Edits to a minibinder against 6-carboxy-5,6,7,8-tetrahydropterin synthase

The target was 6-carboxy-5,6,7,8-tetrahydropterin synthase from Pseudomonadota.

Target sequence: MIYELSKEFRFDAAHTLHRTVDVEPSLRIHGHSYRAEVVLRGQPDTSTGMLMDLSLFERSLEEARNGLDHRFLDEINDLGPATMENLAAWIWRRVKPICPNLWRVTVRRDSDAGACSVFEREAA

Starting binder: SEELLQIMKRIIRRALRRLGIDPDKVNVQYTPEPDEHGNMKVIFLFVDPKGKRWVITVARMPDGKTFKVSAPGRSFYIKNN

Backbone model:
């Protein structure tokens, strides 16, 4: 039996568009509301019955959220371009050291239907 | 929703004053977004006179009269008068 434990958090952030092709070259500032879903996967510890210590999981997410919330994403040095792909990977890198059973991070913007997910590689 | 947006534009000016930022000295841009309940919130964006970039969110509270202003590291409430 395989278990998943998931939590979601929201953050608001802004970024600029620096690259244009045949459109008005502009440093357009744009804000988005984001949701991030973080999924752990595995077997509960037989002694505790927990997939992960919930307080530790919550703190890892709050740390990640605090690094993104109400920020200009352009100012985050290790993020790269402010894409959903890079946001998901950034959150992954912050959570994985704390929650080694991290399985998936999904980022979506509230203003559109798209989402980007990053998954753990299977079977290593 | 247009009416609510105009109210939020007034709220941001009061919020800027409370933050010590002269609203007449900044060019505020905005993005309307749905909140977690599907209601409108507005993300306001600007550069202050010292060159600091700000992201500030305004959302209407359930009482319909109070607005939550969220800024980096703090939040506060403003009543619509």
């Amino acid at each position: 039996m395989i278990y998943e434990l998931s939590k979601e958090f929201r953050f608001d952030a802004a970024h600029t568009l620096h690259r244009t092709v045949d459109v008005e070259p502009s440093l357009r500032i744009h804000g988005h509301s984001y949701r991030a879903e973080v999924v752990l996967r595995g077997q509960p510890d037989t002694s505790t019955g927990m997939l992960m210590d919930l307080s530790l999981f919550e703190r890892s997410l709050e740390e990640a959220r605090n690094g993104l919330d109400h920020r200009f994403l352009d100012e985050i040095n290790d993020l790269g371009p402010a894409t959903m792909e890079n946001l998901a990977a950034w959150i992954w890198r912050r959570v994985k050291p704390i929650c080694p059973n991290l399985w998936r991070v999904t980022v979506r913007r509230d203003s559109d239907a798209g989402a980007c997910s990053v998954f753990e590689r299977e079977a290593a | 929703s247009e009416e609510l947006l105009q109210i939020m534009k007034r709220i941001i000016r009061r919020a800027l004053r409370r933050l010590g930022i002269d609203p007449d000295k900044v060019n505020v841009q905005y993005t309307p977004e749905p909140d977690e309940h599907g209601n409108m919130k507005v993300i306001f964006l600007f550069v202050d006179p010292k060159g600091k970039r700000w992201v500030i969110t305004v959302a209407r509270m359930p009482d319909g009269k109070t607005f939550k202003v969220s800024a980096p590291g703090r939040s506060f409430y403003i009543k619509n008068n």

All structures and outcomes here were predicted, and none was measured.

The first mutant of the starting binder carried T31→S/V55→D. Binder T31 had grazed target G31, while V55 had rested against target H70 and F72. The pair seemed to diminish predicted affinity greatly, and the starting binder remained the parent. The mutant could not be placed reliably, possibly because burying a carboxylate at position 55 was costly.

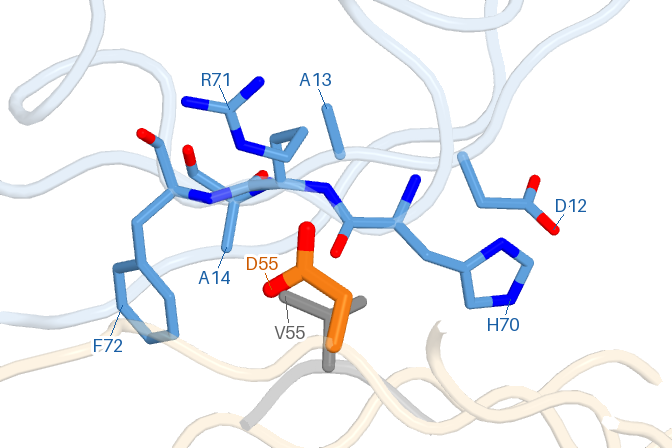
V55→D overlaid on the parent's pose near target A14, H70 and F72, with the old side chain gray, the new one orange and target residues blue. In every panel, a dashed line is a polar contact in that particular model; the text follows the consensus of the predictions, so the two can differ.

In Q29→S/E33→D, binder Q29 had brushed target I29, and E33 had lain against target S33. Modelled binding was looser than the parent's, and the edits were dropped. Binder D33 hydrogen-bonded to target S33 but sat near target D110, and binder T57 lost its hydrogen bond to target D12. Charge repulsion and the lost bond may both have contributed.

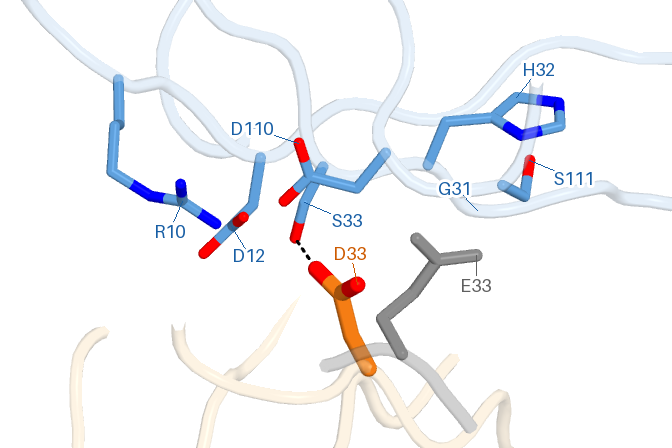
E33→D beside target S33 and D110.

D35→Y/A71→L changed binder residues at the fringes of target R10 and H70, respectively. The predicted result was neutral, so the parent stayed. Binder Y35 made no lasting contact and L71 remained marginal, suggesting that the added bulk found little to cover.

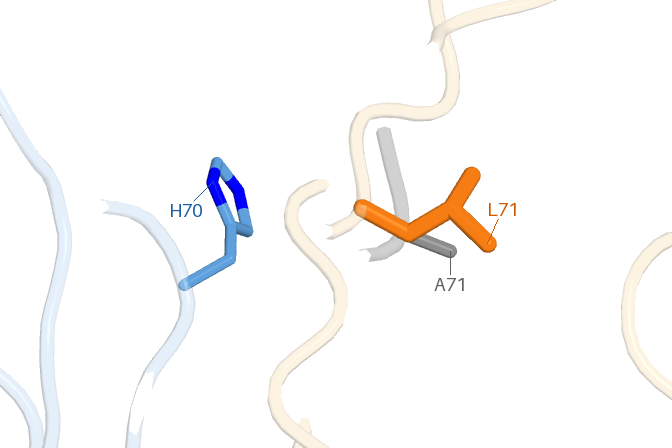
A71→L beside target H70.

Q29→W/R53→Q replaced the glutamine near target I29 and an arginine lying against target F72. Incorporating both was predicted to reduce affinity, and neither was kept. Binder W29 reached target S26, while Q53 still met target F72 and hydrogen-bonded to target E75. These contacts did not explain the decline.

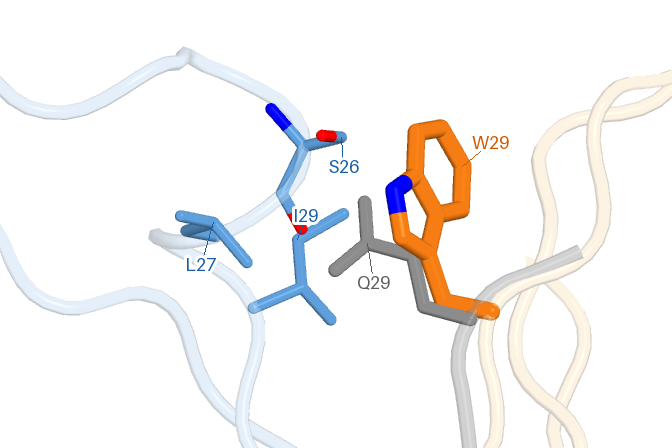
Q29→W near target S26, L27 and I29.

In P34→I/K41→T, binder P34 had contacted target D110, while K41 had formed a salt bridge with target D12 and a hydrogen bond with target S33. The pair appeared to weaken predicted binding and was discarded. Binder I34 only skimmed the target, and T41 had no stable partner. Losing the lysine's bonds may have outweighed new salt bridges elsewhere.

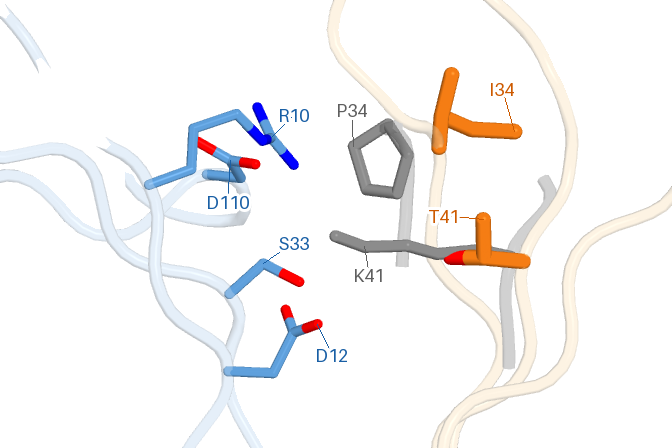
P34→I/K41→T with target R10, D12, S33 and D110.

V55→T/I56→H altered the binder's third strand, where V55 had met target H70 and F72 and I56 had scarcely reached that histidine. Computed binding was looser than the parent's, which was retained. Binder T55 hydrogen-bonded to the backbone of target D12 and H70, but binder I43 and L45 lost packing against target D12, A14 and H30. The polar gains perhaps failed to repay that loss.

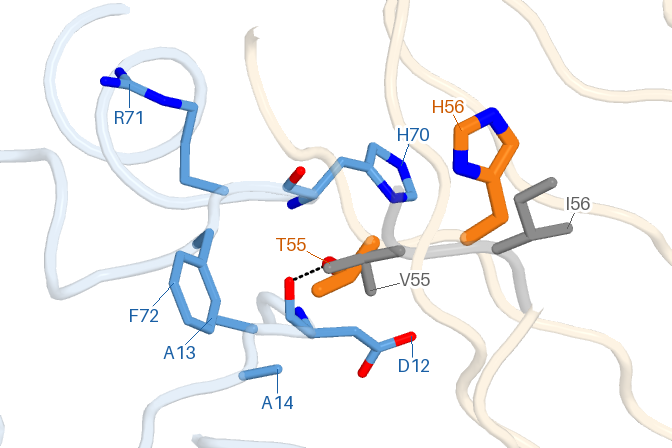
V55→T/I56→H near target D12, A14, H70 and F72.

R53→I/A71→S changed the arginine against target F72 and the alanine bordering target H70. Overall, the change was predicted to be neutral and was not adopted. Binder I53 contacted target F72 and E75, suggesting that a hydrocarbon side chain could stand in for arginine here.

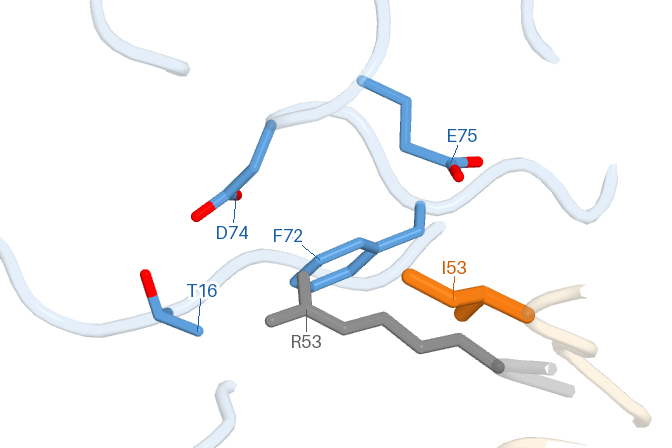
R53→I beside target F72 and E75.

In V55→P/S70→T, the valine had covered target H70 and F72, and the serine had made a backbone hydrogen bond with that histidine. Introducing both was predicted to reduce affinity sharply, leaving the parent in place. No dependable bound arrangement emerged. Proline lacks a backbone NH and may have disrupted the third strand.

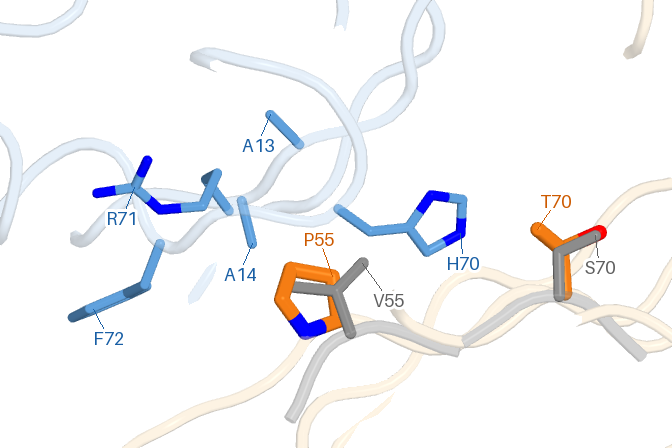
V55→P/S70→T near target H70, R71 and F72.

In L45→M/A71→L, binder L45 had nestled among target A14, I29, H30 and F72, while A71 had grazed target H70. The pair seemed to enhance predicted affinity, and this mutant became the parent. Binder M45 traded target F72 for G31 and kept the other contacts, while L71 stayed peripheral. A better fit by flexible methionine was plausible, since A71→L had appeared in a neutral pair, but neither edit was tested alone.

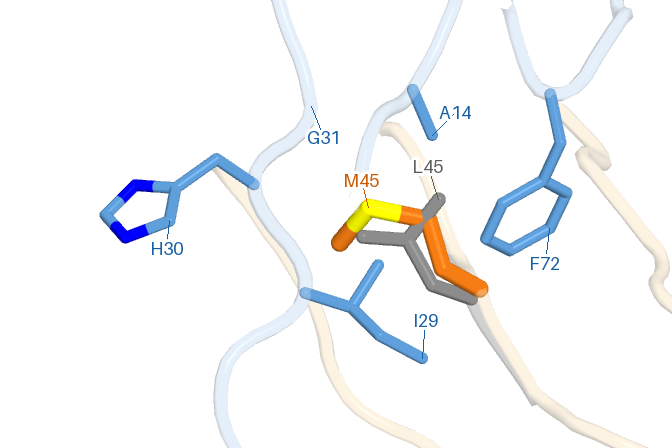
L45→M among target A14, I29, H30, G31 and F72.

P34→K/G73→N replaced a proline now only skirting target R10 and D110 and a loop glycine without a consistent partner. Modelled binding was tighter than the parent's, and both edits were carried forward. Binder K34 and N73 lightly touched target D110 and N66, respectively, and binder E33 gained a hydrogen bond to the backbone of target S33. That bond, or positive charge near the aspartate, may have helped.

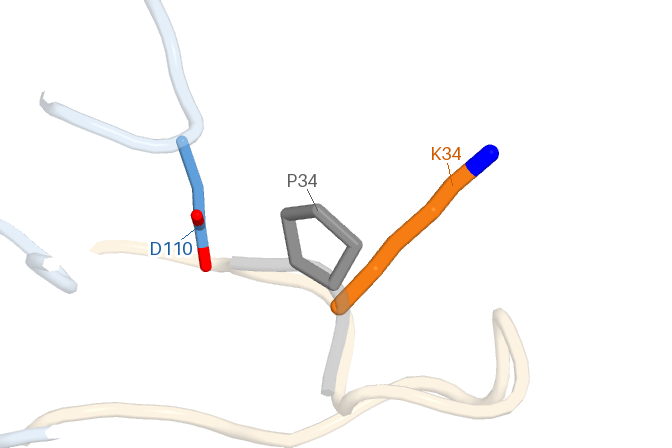
P34→K near target D110.

In M45→I/V55→E, binder M45 had contacted target A14, I29 and G31, and V55 had contacted target H70, R71 and F72. The prediction amounted to a large setback, and the parent stood. The mutant's placement was uncertain. As with aspartate, a charge at position 55 was probably hard to bury, though branching at 45 could also have interfered.

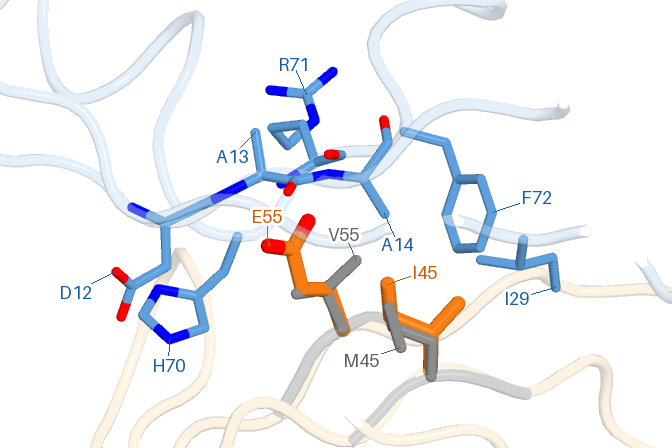
M45→I/V55→E overlaid on the parent's pose near target A14, I29, H70 and F72.

In E33→Q/T57→Q, binder E33 had hydrogen-bonded to the backbone of target S33, and T57 to target D12 and H70. Incorporating the glutamines was predicted to reduce affinity greatly, and both were rejected. Binder Q33 still bonded to target S33, but binder K41 no longer did, and Q57 lost the bond to target H70. This polar network seemed sensitive to side-chain length and charge.

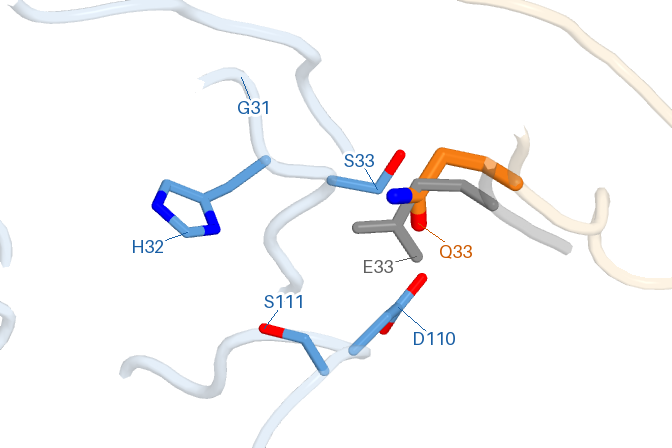
E33→Q near target G31, H32 and S33.

In Q29→N/P72→I, binder Q29 had by now hydrogen-bonded to the backbone of target L27, and loop residue P72 had leaned on target H70. The pair appeared to enhance predicted affinity, giving a new parent. Binder N29 merely brushed target I29, while I72 settled against target R71 and binder R53 against target E75. The new packing may have outweighed the lost bond.

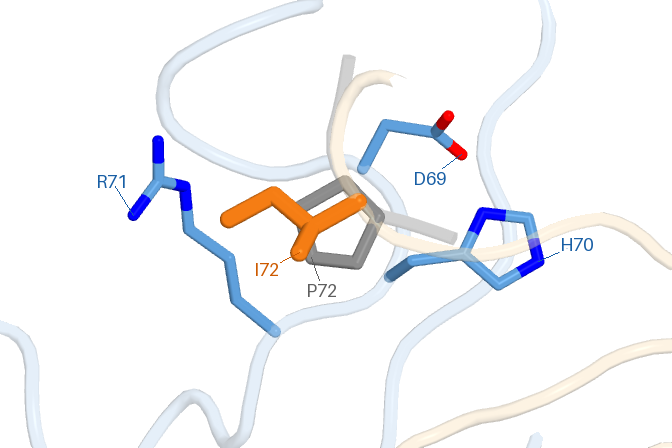
P72→I beside target D69, H70 and R71.

M45→S/L71→N replaced the methionine spanning target A14, I29, H30 and G31 and the leucine bordering target H70. Computed binding was far looser than the parent's, and the edits were dropped. Binder S45 touched only target F72, and N71 remained marginal. Serine was probably too small and polar to fill the methionine's place.

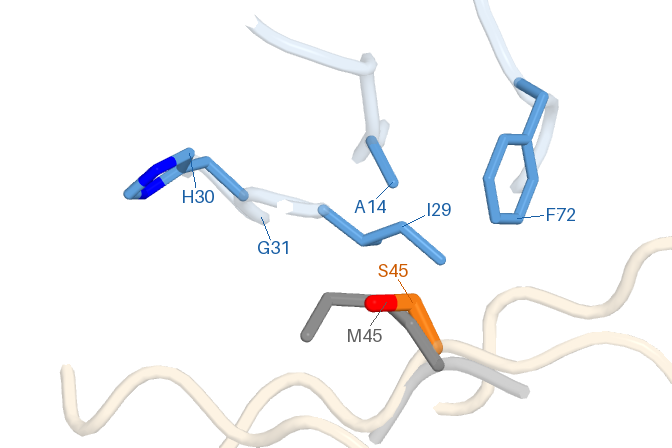
M45→S among target A14, I29, H30, G31 and F72.

E33→Y/V55→I changed the glutamate bonded to target S33 and the valine against target H70, R71 and F72. In sum, this was a large predicted setback and was not kept. Binder I55 retained the valine's partners and Y33 spread over target G31, H32 and S33, but positions 31 and 33 lost their hydrogen bonds to the target backbone. Added bulk may have displaced the binder's first strand.

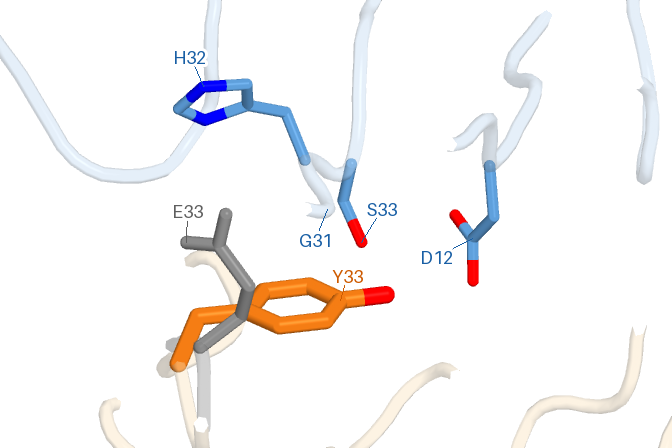
E33→Y near target G31, H32 and S33, with the parent overlaid on the mutant's pose.

In M45→F/I72→P, binder M45 had covered target A14, I29, H30 and G31, and I72 had met target R71. Making both edits was predicted to reduce affinity, so the parent remained. Binder F45 added target F72 to those contacts, and P72 returned to target H70. The rigid ring may have fitted less well, or the proline may have undone an earlier gain.

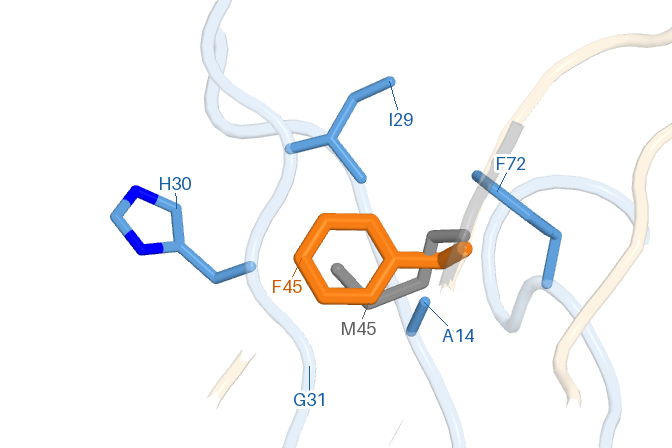
M45→F among target A14, I29, H30, G31 and F72.

In T31→E/K68→R, binder T31 had lain against target G31 and hydrogen-bonded to its backbone, whereas K68 had lacked a regular partner. The pair seemed to diminish predicted affinity and was discarded. Neither new residue engaged the target consistently, and binder K41 switched its salt bridge from target D12 to D110. Glutamate probably could not reproduce threonine's close fit.

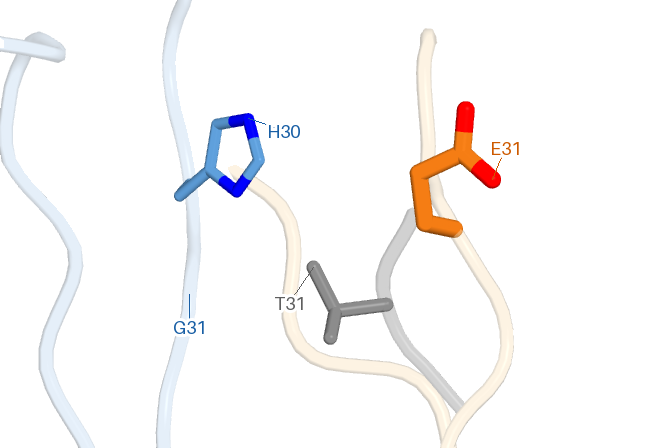
T31→E beside target H30 and G31.

The best design carried Q29→N/P34→K/L45→M/A71→L/P72→I/G73→N. It was predicted to bind far better than the starting binder, with a confidently modelled interface.

Final binder: SEELLQIMKRIIRRALRRLGIDPDKVNVNYTPEKDEHGNMKVIFMFVDPKGKRWVITVARMPDGKTFKVSLINRSFYIKNN

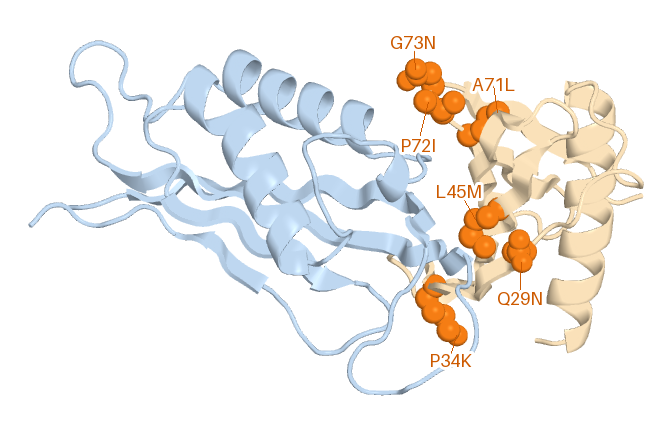
The final complex, with the target pale blue, the binder pale orange and side chains differing from the start as orange spheres.

The predictions favored a binder whose strands combined nonpolar packing with closely fitted polar bonds, although paired edits left individual contributions uncertain. The preferred packing used flexible methionine at binder position 45 against target A14 and I29 through G31, compact valine at 55 against target H70 through F72, and isoleucine at 72 against target R71. Binder I43, never varied, covered target D12 and H32, and position 53 accepted arginine or isoleucine against target F72.

The favored polar groups were binder T31 and E33 bonding to the backbone of target G31 and S33, binder K41 pairing with target D12, and binder T57 bridging target D12 and H70. Binder S70 added a backbone hydrogen bond with that histidine. The predictions argued against acidic residues or proline at 55, where even threonine and isoleucine appeared only in poorer mutants. They also disfavored mutants with serine, isoleucine or phenylalanine at 45, and those replacing the hydrogen-bonding side chains at 31, 33, 41 or 57.